# Reading a minibinder interface with methylated-DNA–protein-cysteine methyltransferase

The surface this binder covers is an uneven patch of helix and loop, where charged and polar side chains mingle with hydrophobic ones. It belongs to methylated-DNA–protein-cysteine methyltransferase, a DNA repair protein.

Target sequence: MDGSCIRCYDSPLGRLIITADDIGITEVCFGDGDDVPETDSNPHIDDAIGWLDTYFDGSEPENTVSLHMIGTDFQMSVWDELLKIPYGHTTTYGEIAERIAKMRGIEHMSAQAVGNAIGRNPVAVIVPCHRVIGKDGSMTGYAGGIDRKVGLLRIEGILSE

Starting binder, a helical design of 89 residues: SKHYNPEDDRKAERLINELYATADRVEADLKSLPLDQELKNKFVSQVNGILRALYEIAREYPYISRYLKRRISRLQIRLDAMYDYIARQ

Co-folded model of the target and the binder:
Amino acid sequence: MDGSCIRCYDSPLGRLIITADDIGITEVCFGDGDDVPETDSNPHIDDAIGWLDTYFDGSEPENTVSLHMIGTDFQMSVWDELLKIPYGHTTTYGEIAERIAKMRGIEHMSAQAVGNAIGRNPVAVIVPCHRVIGKDGSMTGYAGGIDRKVGLLRIEGILSE
Amino acid sequence: SKHYNPEDDRKAERLINELYATADRVEADLKSLPLDQELKNKFVSQVNGILRALYEIAREYPYISRYLKRRISRLQIRLDAMYDYIARQ
Repeated sequence: MDGSCIRCYDSPLGRLIITADDIGITEVCFGDGDDVPETDSNPHIDDAIGWLDTYFDGSEPENTVSLHMIGTDFQMSVWDELLKIPYGHTTTYGEIAERIAKMRGIEHMSAQAVGNAIGRNPVAVIVPCHRVIGKDGSMTGYAGGIDRKVGLLRIEGILSE
Repeated sequence: SKHYNPEDDRKAERLINELYATADRVEADLKSLPLDQELKNKFVSQVNGILRALYEIAREYPYISRYLKRRISRLQIRLDAMYDYIARQ
């Protein structure tokens, strides 16, 4: 076996499916009702579970989780920007696009391309795509659904009950 | 829920095909030239325009076939790769 492992995690917002290889977490997704054959765990999944325990208890996790995300260089740039959004804060698609354009030395980058890459984030919750909102405050583009996005923002204190 | 409409599928397909053709031309031009900063900005603007047009198709025709939705997604990934090509120049 190459170290690929799959475990389920029951969160207040639904079941998460956590996948890792020897390098790190490759996927975290919501998968209510999926029949997932769990394996033995590995250290990366154990770290992710500890991180999620702290997060869903309402605290900012302090440990790091090793990630093994695969995508185009553009997608990786967007996902790296997601990781920089502080706990309890939001940004917009346009603001991420501006930061990437600046790093690449170009005048303008598509917010739509950023939104597409955000929607392809393979590691829900830990890579905080839920912290990106529309310029008008709209809650579109979350793969786990708007109810889950709102729930995550409430846990972080961004939205009130 | 709304319904699949074959006329919308045909309209969306024509627009998607035009955007594939536009992307082909942009990619060929992009790869045929050494890029200074002005050309990088020009080609990024053309990629941005194609992405905007794809977004408008998805908004206008939300109930098109799964086949056409896959074609849109594939072109978006290809456009991401064109951004990466420009950045490496």

On the target, the patch takes in Thr72 and the helical residues Asp73, Phe74 and Gln75. It also includes Arg104 at the end of another helix, the loop from Gly105 to Ser110, and a helical face bearing Gln112, Ala113, Asn116 and Arg120.

All structures and binding effects here are computed, and none is measured. Each trial mutates the running best and is compared with it, beginning with the starting design. That design cannot be placed on the target with confidence, so its contacts are unknown.

## Trial 1: I77G and Y83G

Ile77 and Tyr83, both in binder helix 3, become glycines. The pair is computed to be unfavorable and is dropped. The placement remains uncertain. Glycine removes packing surface and tends to loosen helices, so either mutation could be responsible.

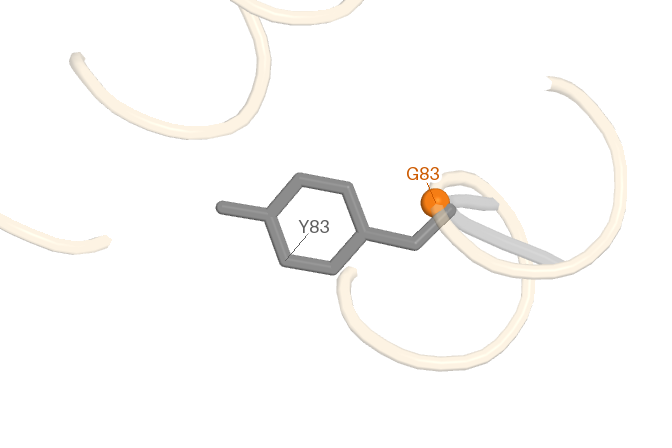
Y83G with the old binder laid onto the new pose, the old side chain gray and the new one orange; target residues, blue in close-ups, are too distant to draw here. Here and below, any dashes link polar atoms that lie close in one sampled model; the description keeps to bonds found in a majority of the models.

## Trial 2: Y55G

Glycine replaces Tyr55 in binder helix 2. Computed binding goes down, and the starting design stays. There are no reliable contacts to explain this, though a more flexible helix is one possibility.

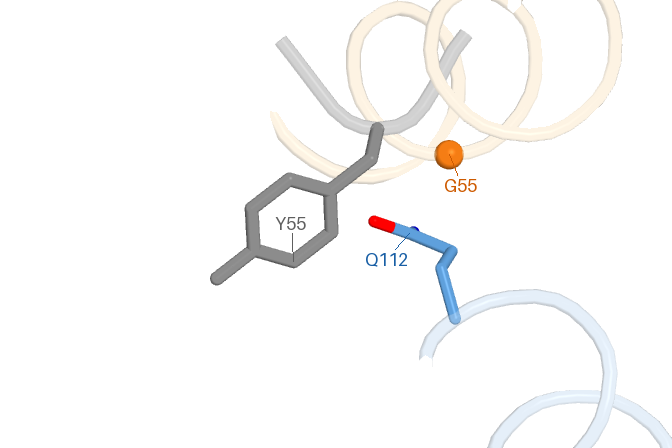
Y55G beside target Gln112.

## Trial 3: R52D

Arg52, also in binder helix 2, becomes aspartate, which shortens the side chain and reverses its charge. The variant comes out behind in the prediction. With neither design docked reliably, the loss cannot be traced to any target residue.

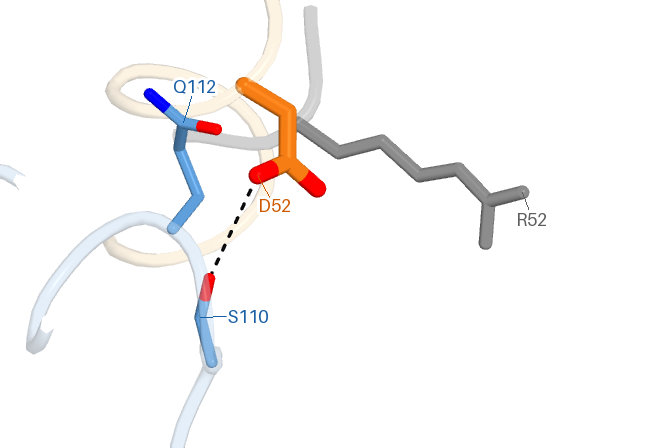
R52D with target Ser110 and Gln112.

## Trial 4: Y83V

Binder Tyr83 gives way to the small, branched valine. This is expected to reduce affinity, so the starting design remains the running best. The pose is again unresolved, but the lost ring and valine's modest helix propensity are both plausible causes.

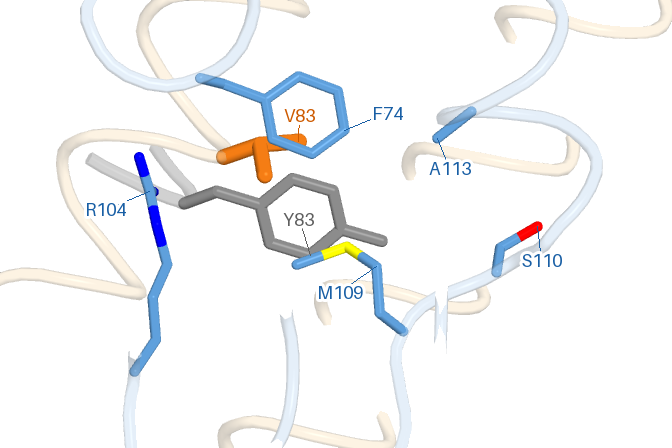
Y83V among target Phe74, Arg104, Met109, Ser110 and Ala113.

## Trial 5: A81R

Ala81 in binder helix 3 becomes a long, positively charged arginine. The modelled interaction gets far stronger, and A81R is carried forward.

The binder now has a confident placement, yet Arg81 only grazes target Thr72. So slight a contact does not explain so large a gain. The arginine may act indirectly, perhaps by stabilizing its own helix.

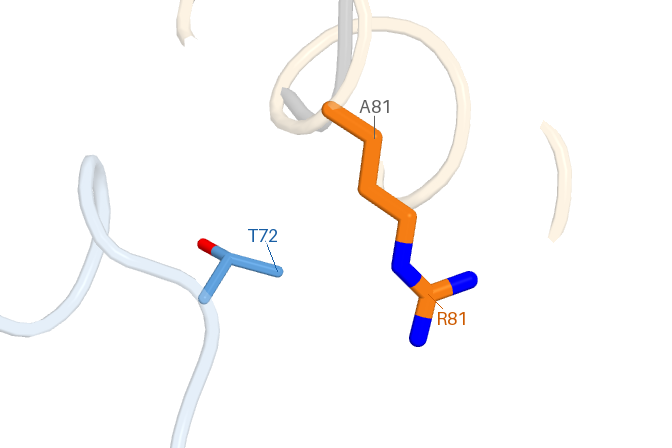
A81R next to target Thr72.

## Trial 6: Q76D and D84N

Two residues of binder helix 3 change, Gln76 to aspartate and Asp84 to asparagine. Gln76 rests against target Asn116 and hydrogen-bonds to Arg120. Asp84 lies against target Asp73 and Phe74, hydrogen-bonds to their backbone and forms a salt bridge with Arg104, although it sits near the like charge of Asp73.

Computed binding goes down sharply, and the pair is discarded. The variant has no dependable pose. Neutral asparagine would forfeit the salt bridge, and the shorter Asp76 might miss its partners, but the effects cannot be separated.

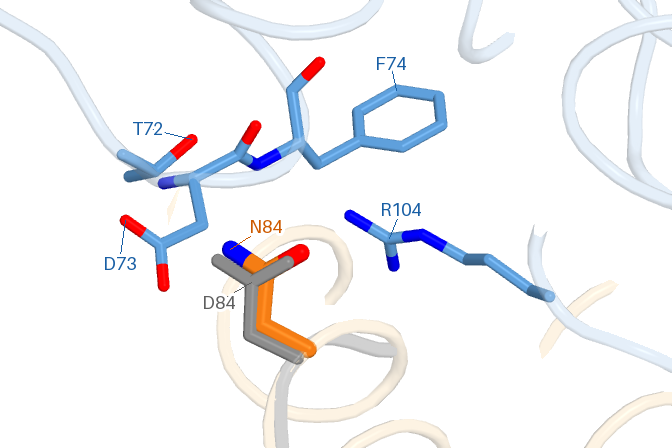
D84N laid onto the earlier design's pose, with target Thr72, Asp73, Phe74 and Arg104.

## Trial 7: D80H

Histidine replaces Asp80 of binder helix 3, which sits against target Thr72 and Phe74. The mutation is computed to be strongly unfavorable. The docking becomes uncertain, suggesting that this spot cannot accommodate a bulkier ring or needs the carboxylate's polar interactions.

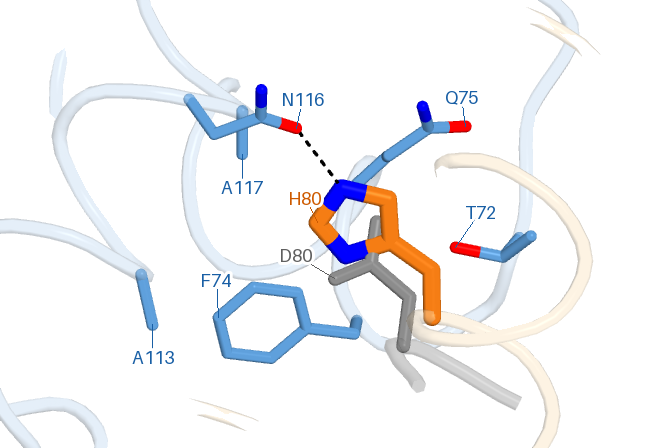
D80H surrounded by target Thr72, Phe74, Gln75, Ala113, Asn116 and Ala117.

## Trial 8: Q37S and Y83M

Gln37 in binder helix 2 becomes serine, and Tyr83 becomes methionine. The glutamine hydrogen-bonds to the backbone of target Gly105. The tyrosine nestles against target Phe74, Met109 and Ala113 and hydrogen-bonds to the backbone of Ser110.

This variant comes out far behind in the prediction, and its contacts cannot be assigned. Serine may be too short to reach the loop, and flexible methionine may cover the hydrophobic patch less well than a flat ring. Neither mutation is isolated here.

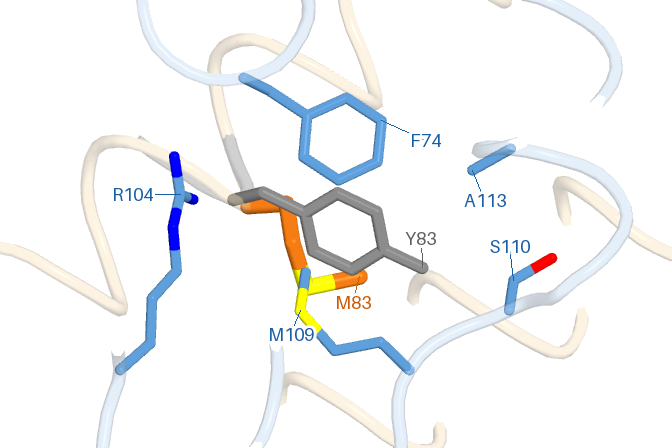
Y83M laid onto the earlier design's pose, near target Phe74, Arg104, Met109, Ser110 and Ala113.

## Trial 9: Y55M

Binder Tyr55, which leans on target Gln112, changes to methionine. The modelled interaction gets much weaker, leaving the A81R design as the running best. No trustworthy pose remains, and the contact with Gln112 hardly accounts for a loss this large.

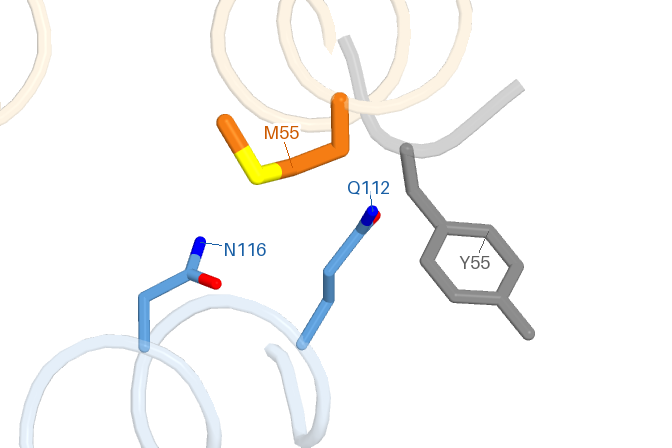
Y55M with target Gln112 and Asn116.

## Trial 10: L51A

Leu51 in binder helix 2, in contact with target Ser110 and Ala113, is trimmed to alanine. This is expected to enhance affinity, and L51A joins the running best.

Ala51 still touches target Ala113. Elsewhere, the backbone of binder Ser73 gains a hydrogen bond to target Arg120, and binder Asp80 gains one to target Gln75. Binder Tyr83 loses its bond to the target's Ser110 backbone. These scattered changes suggest that a smaller side chain lets the whole binder settle a little differently.

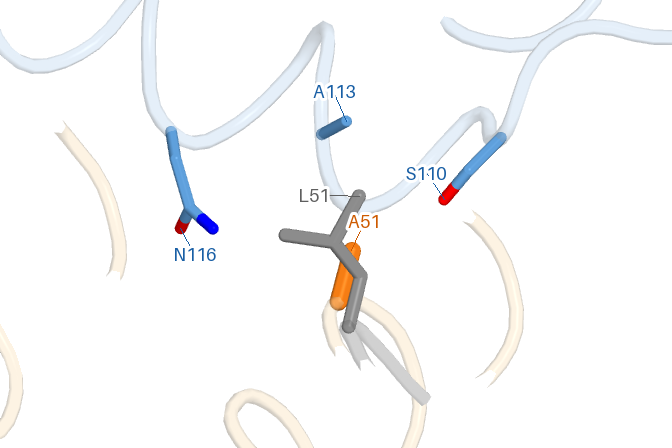
L51A facing target Ser110, Ala113 and Asn116.

## Trial 11: Y83E

Glutamate replaces binder Tyr83, which at this stage contacts target Phe74, Met109 and Ala113 while its backbone hydrogen-bonds to Arg104. Computed binding goes down steeply, and the tyrosine stays. The variant cannot be placed reliably. A likely reason is the cost of stripping water from a charged group to press it against hydrophobic side chains.

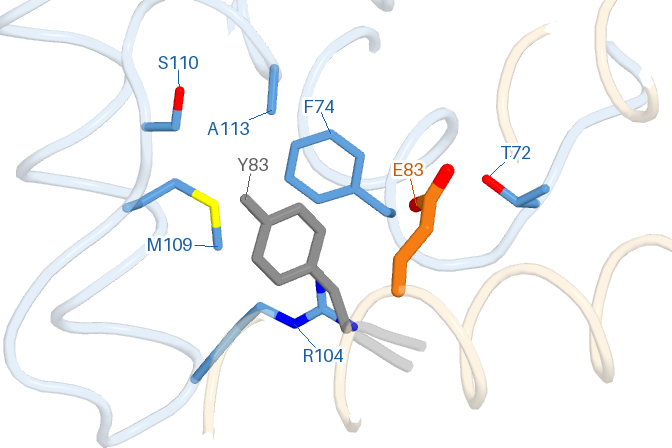
Y83E amid target Thr72, Phe74, Arg104, Met109, Ser110 and Ala113.

## Trial 12: R81Y

Binder Arg81, just brushing target Thr72, becomes tyrosine. The two designs come out about level in the prediction, so arginine is retained.

Tyr81 lies against target Thr72, and binder Asp80 gains a hydrogen bond to that same threonine. Added contacts evidently need not improve a prediction. Since tyrosine serves about as well, the benefit of A81R probably does not depend on positive charge.

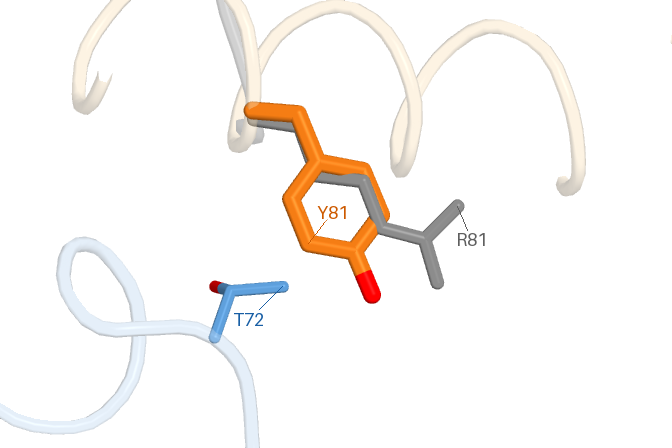
R81Y alongside target Thr72.

## Trial 13: R52D and A58E

In binder helix 2, Arg52 becomes aspartate and Ala58 becomes glutamate. The arginine rests on target Gln112, whereas the alanine has no consistent target contact. The pair is computed to be favorable, and both mutations are carried forward.

Asp52 hydrogen-bonds to target Ser110, and Glu58 only skims target Asn116. A short carboxylate is a natural partner for serine, but the credit belongs to the pair. R52D alone is computed to be unfavorable in trial 3, so either its effect depends on the surrounding design or A58E supplies the gain.

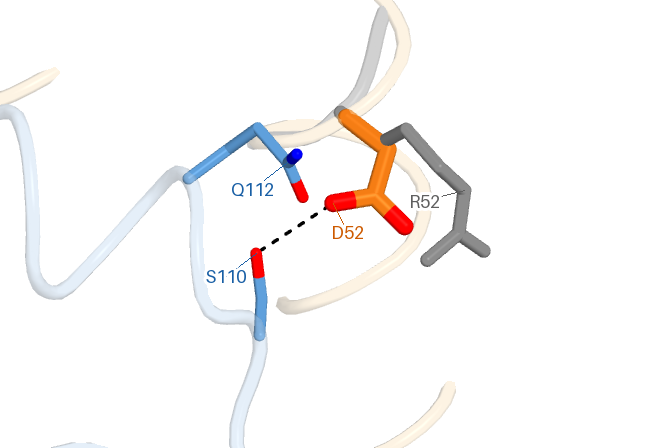
R52D close to target Ser110 and Gln112.

## Trial 14: D84L

Leucine takes the place of binder Asp84, the partner of target Arg104 and of the backbone at Asp73 and Phe74. The change is expected to reduce affinity greatly and is not kept.

The pose becomes uncertain. Leucine's side chain can form neither hydrogen bonds nor a salt bridge, which probably outweighs any relief from repulsion by target Asp73. Unlike trial 6, this result points to position 84 alone.

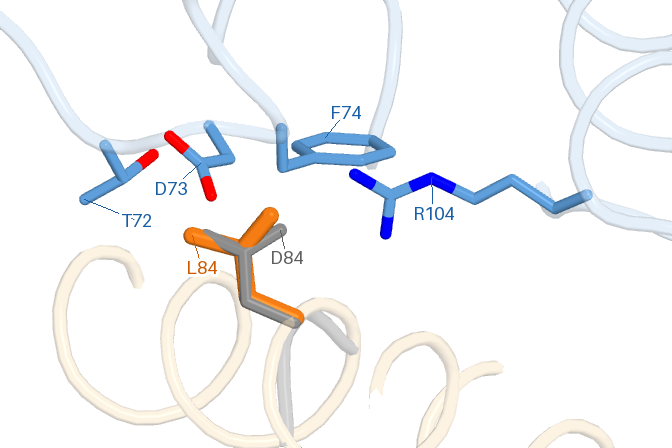
D84L laid onto the earlier design's pose, beside target Thr72, Asp73, Phe74 and Arg104.

## Trial 15: Y83V and A87Q

Binder Tyr83, seated on target Phe74, Met109 and Ala113, becomes valine. One turn along helix 3, Ala87, which touches target Arg104, becomes glutamine. The modelled interaction gets far weaker, and both are dropped.

No reliable contacts remain to inspect. Valine may leave the hydrophobic patch underfilled, in keeping with trial 4, although glutamine might also crowd target Arg104.

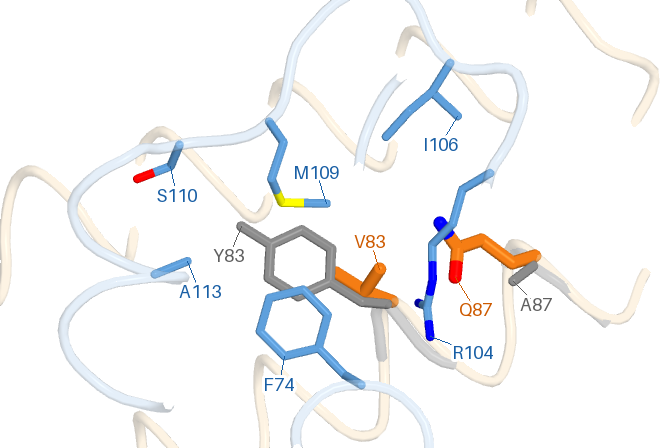
Y83V and A87Q laid onto the earlier design's pose, with target Phe74, Arg104, Ile106, Met109, Ser110 and Ala113.

## Trial 16: Y55D

Binder Tyr55, still against target Gln112, changes to aspartate. Computed binding is about unchanged, and the running best stands.

Asp55 keeps the contact with Gln112, so a ring appears unnecessary here. The predicted losses with glycine and methionine come from earlier designs, and the contacts do not explain the difference.

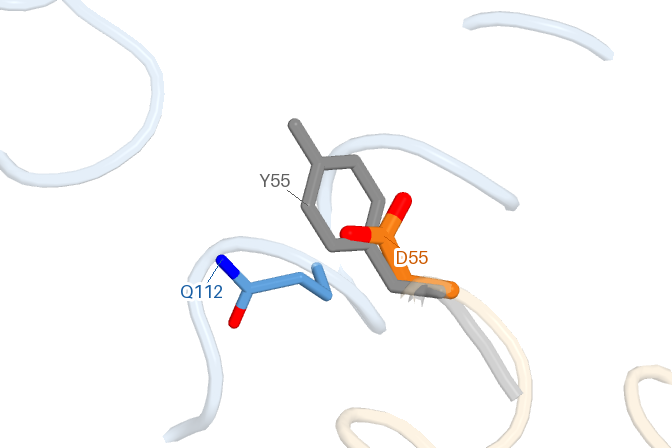
Y55D next to target Gln112.

## Trial 17: Y55A and Y83F

Alanine replaces binder Tyr55 beside target Gln112, and phenylalanine replaces binder Tyr83 on target Phe74, Met109 and Ala113. The modelled interaction holds roughly steady, so neither mutation is adopted.

Both new residues keep those contacts, and the backbone of Phe83 still hydrogen-bonds to target Arg104. Unless the mutations offset each other, the useful part of Tyr83 seems to be its ring, with the hydroxyl dispensable.

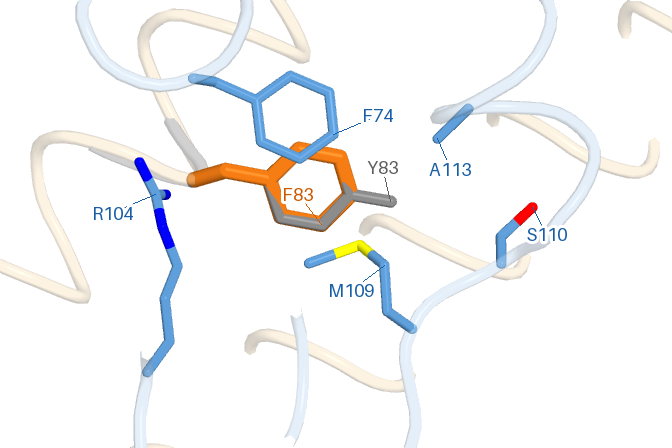
Y83F among target Phe74, Arg104, Met109, Ser110 and Ala113.

## Trial 18: E58L

Binder Glu58, in marginal contact with target Asn116, becomes leucine. The mutation is computed to be about neutral, and glutamate stays. Leu58 makes no lasting contact with the target. Charge at this position therefore seems unimportant, which hints, without proving it, that Asp52 matters more in trial 13.

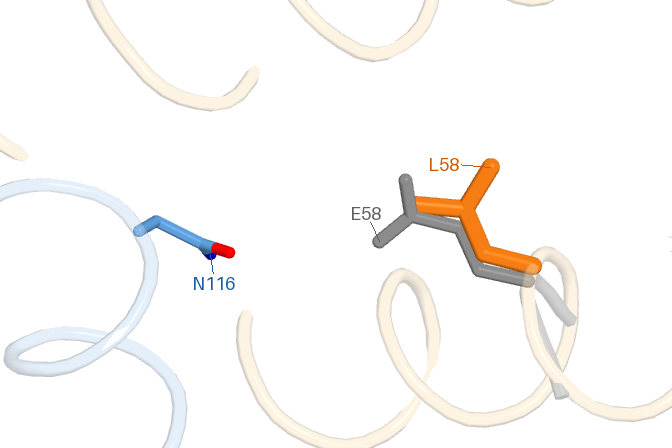
E58L with target Asn116.

## The overall best design

The design from trial 13 is the overall best. It carries L51A, R52D, A58E and A81R, has a confidently modelled interface and comes out far ahead of the start in the prediction.

Final sequence: SKHYNPEDDRKAERLINELYATADRVEADLKSLPLDQELKNKFVSQVNGIADALYEIEREYPYISRYLKRRISRLQIRLDRMYDYIARQ

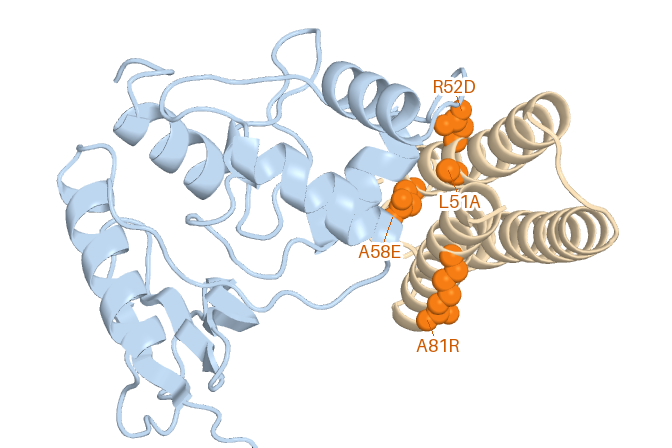
The whole final complex, with the target pale blue, the binder pale orange and the side chains that differ from the start as orange spheres.

## What this target wants from a binder

The predictions favor an interface anchored on binder helix 3. Position 83 calls for an aromatic ring over target Phe74, Met109 and Ala113. Position 84 favors aspartate, which joins the target backbone at Asp73 and Phe74 to Arg104. Aspartate also suits position 80, beside target Thr72, Phe74 and Gln75. At position 81, arginine and tyrosine serve about equally, though the contacts leave arginine's large advantage over alanine unexplained.

On binder helix 2, the predictions favor a small residue at 51 opposite target Ala113 and, less certainly, aspartate at 52 beside target Ser110. Positions 55 and 58 look tolerant in the final design, although 55 is sensitive in earlier ones.

Other modelled contacts are not tested singly. Binder Gln37, Asn41 and Asn48 hydrogen-bond to the backbone of the target loop, and binder Val44 meets target Ile106. Binder Ser73, Gln76 and Ile77 gather around target Arg120, while binder Ala87 touches target Arg104 and binder Arg88 pairs with target Asp73.

The predictions argue against a nonaromatic residue at binder position 83, loss of the carboxylate at 84, histidine at 80 and glycine at the helical positions tried.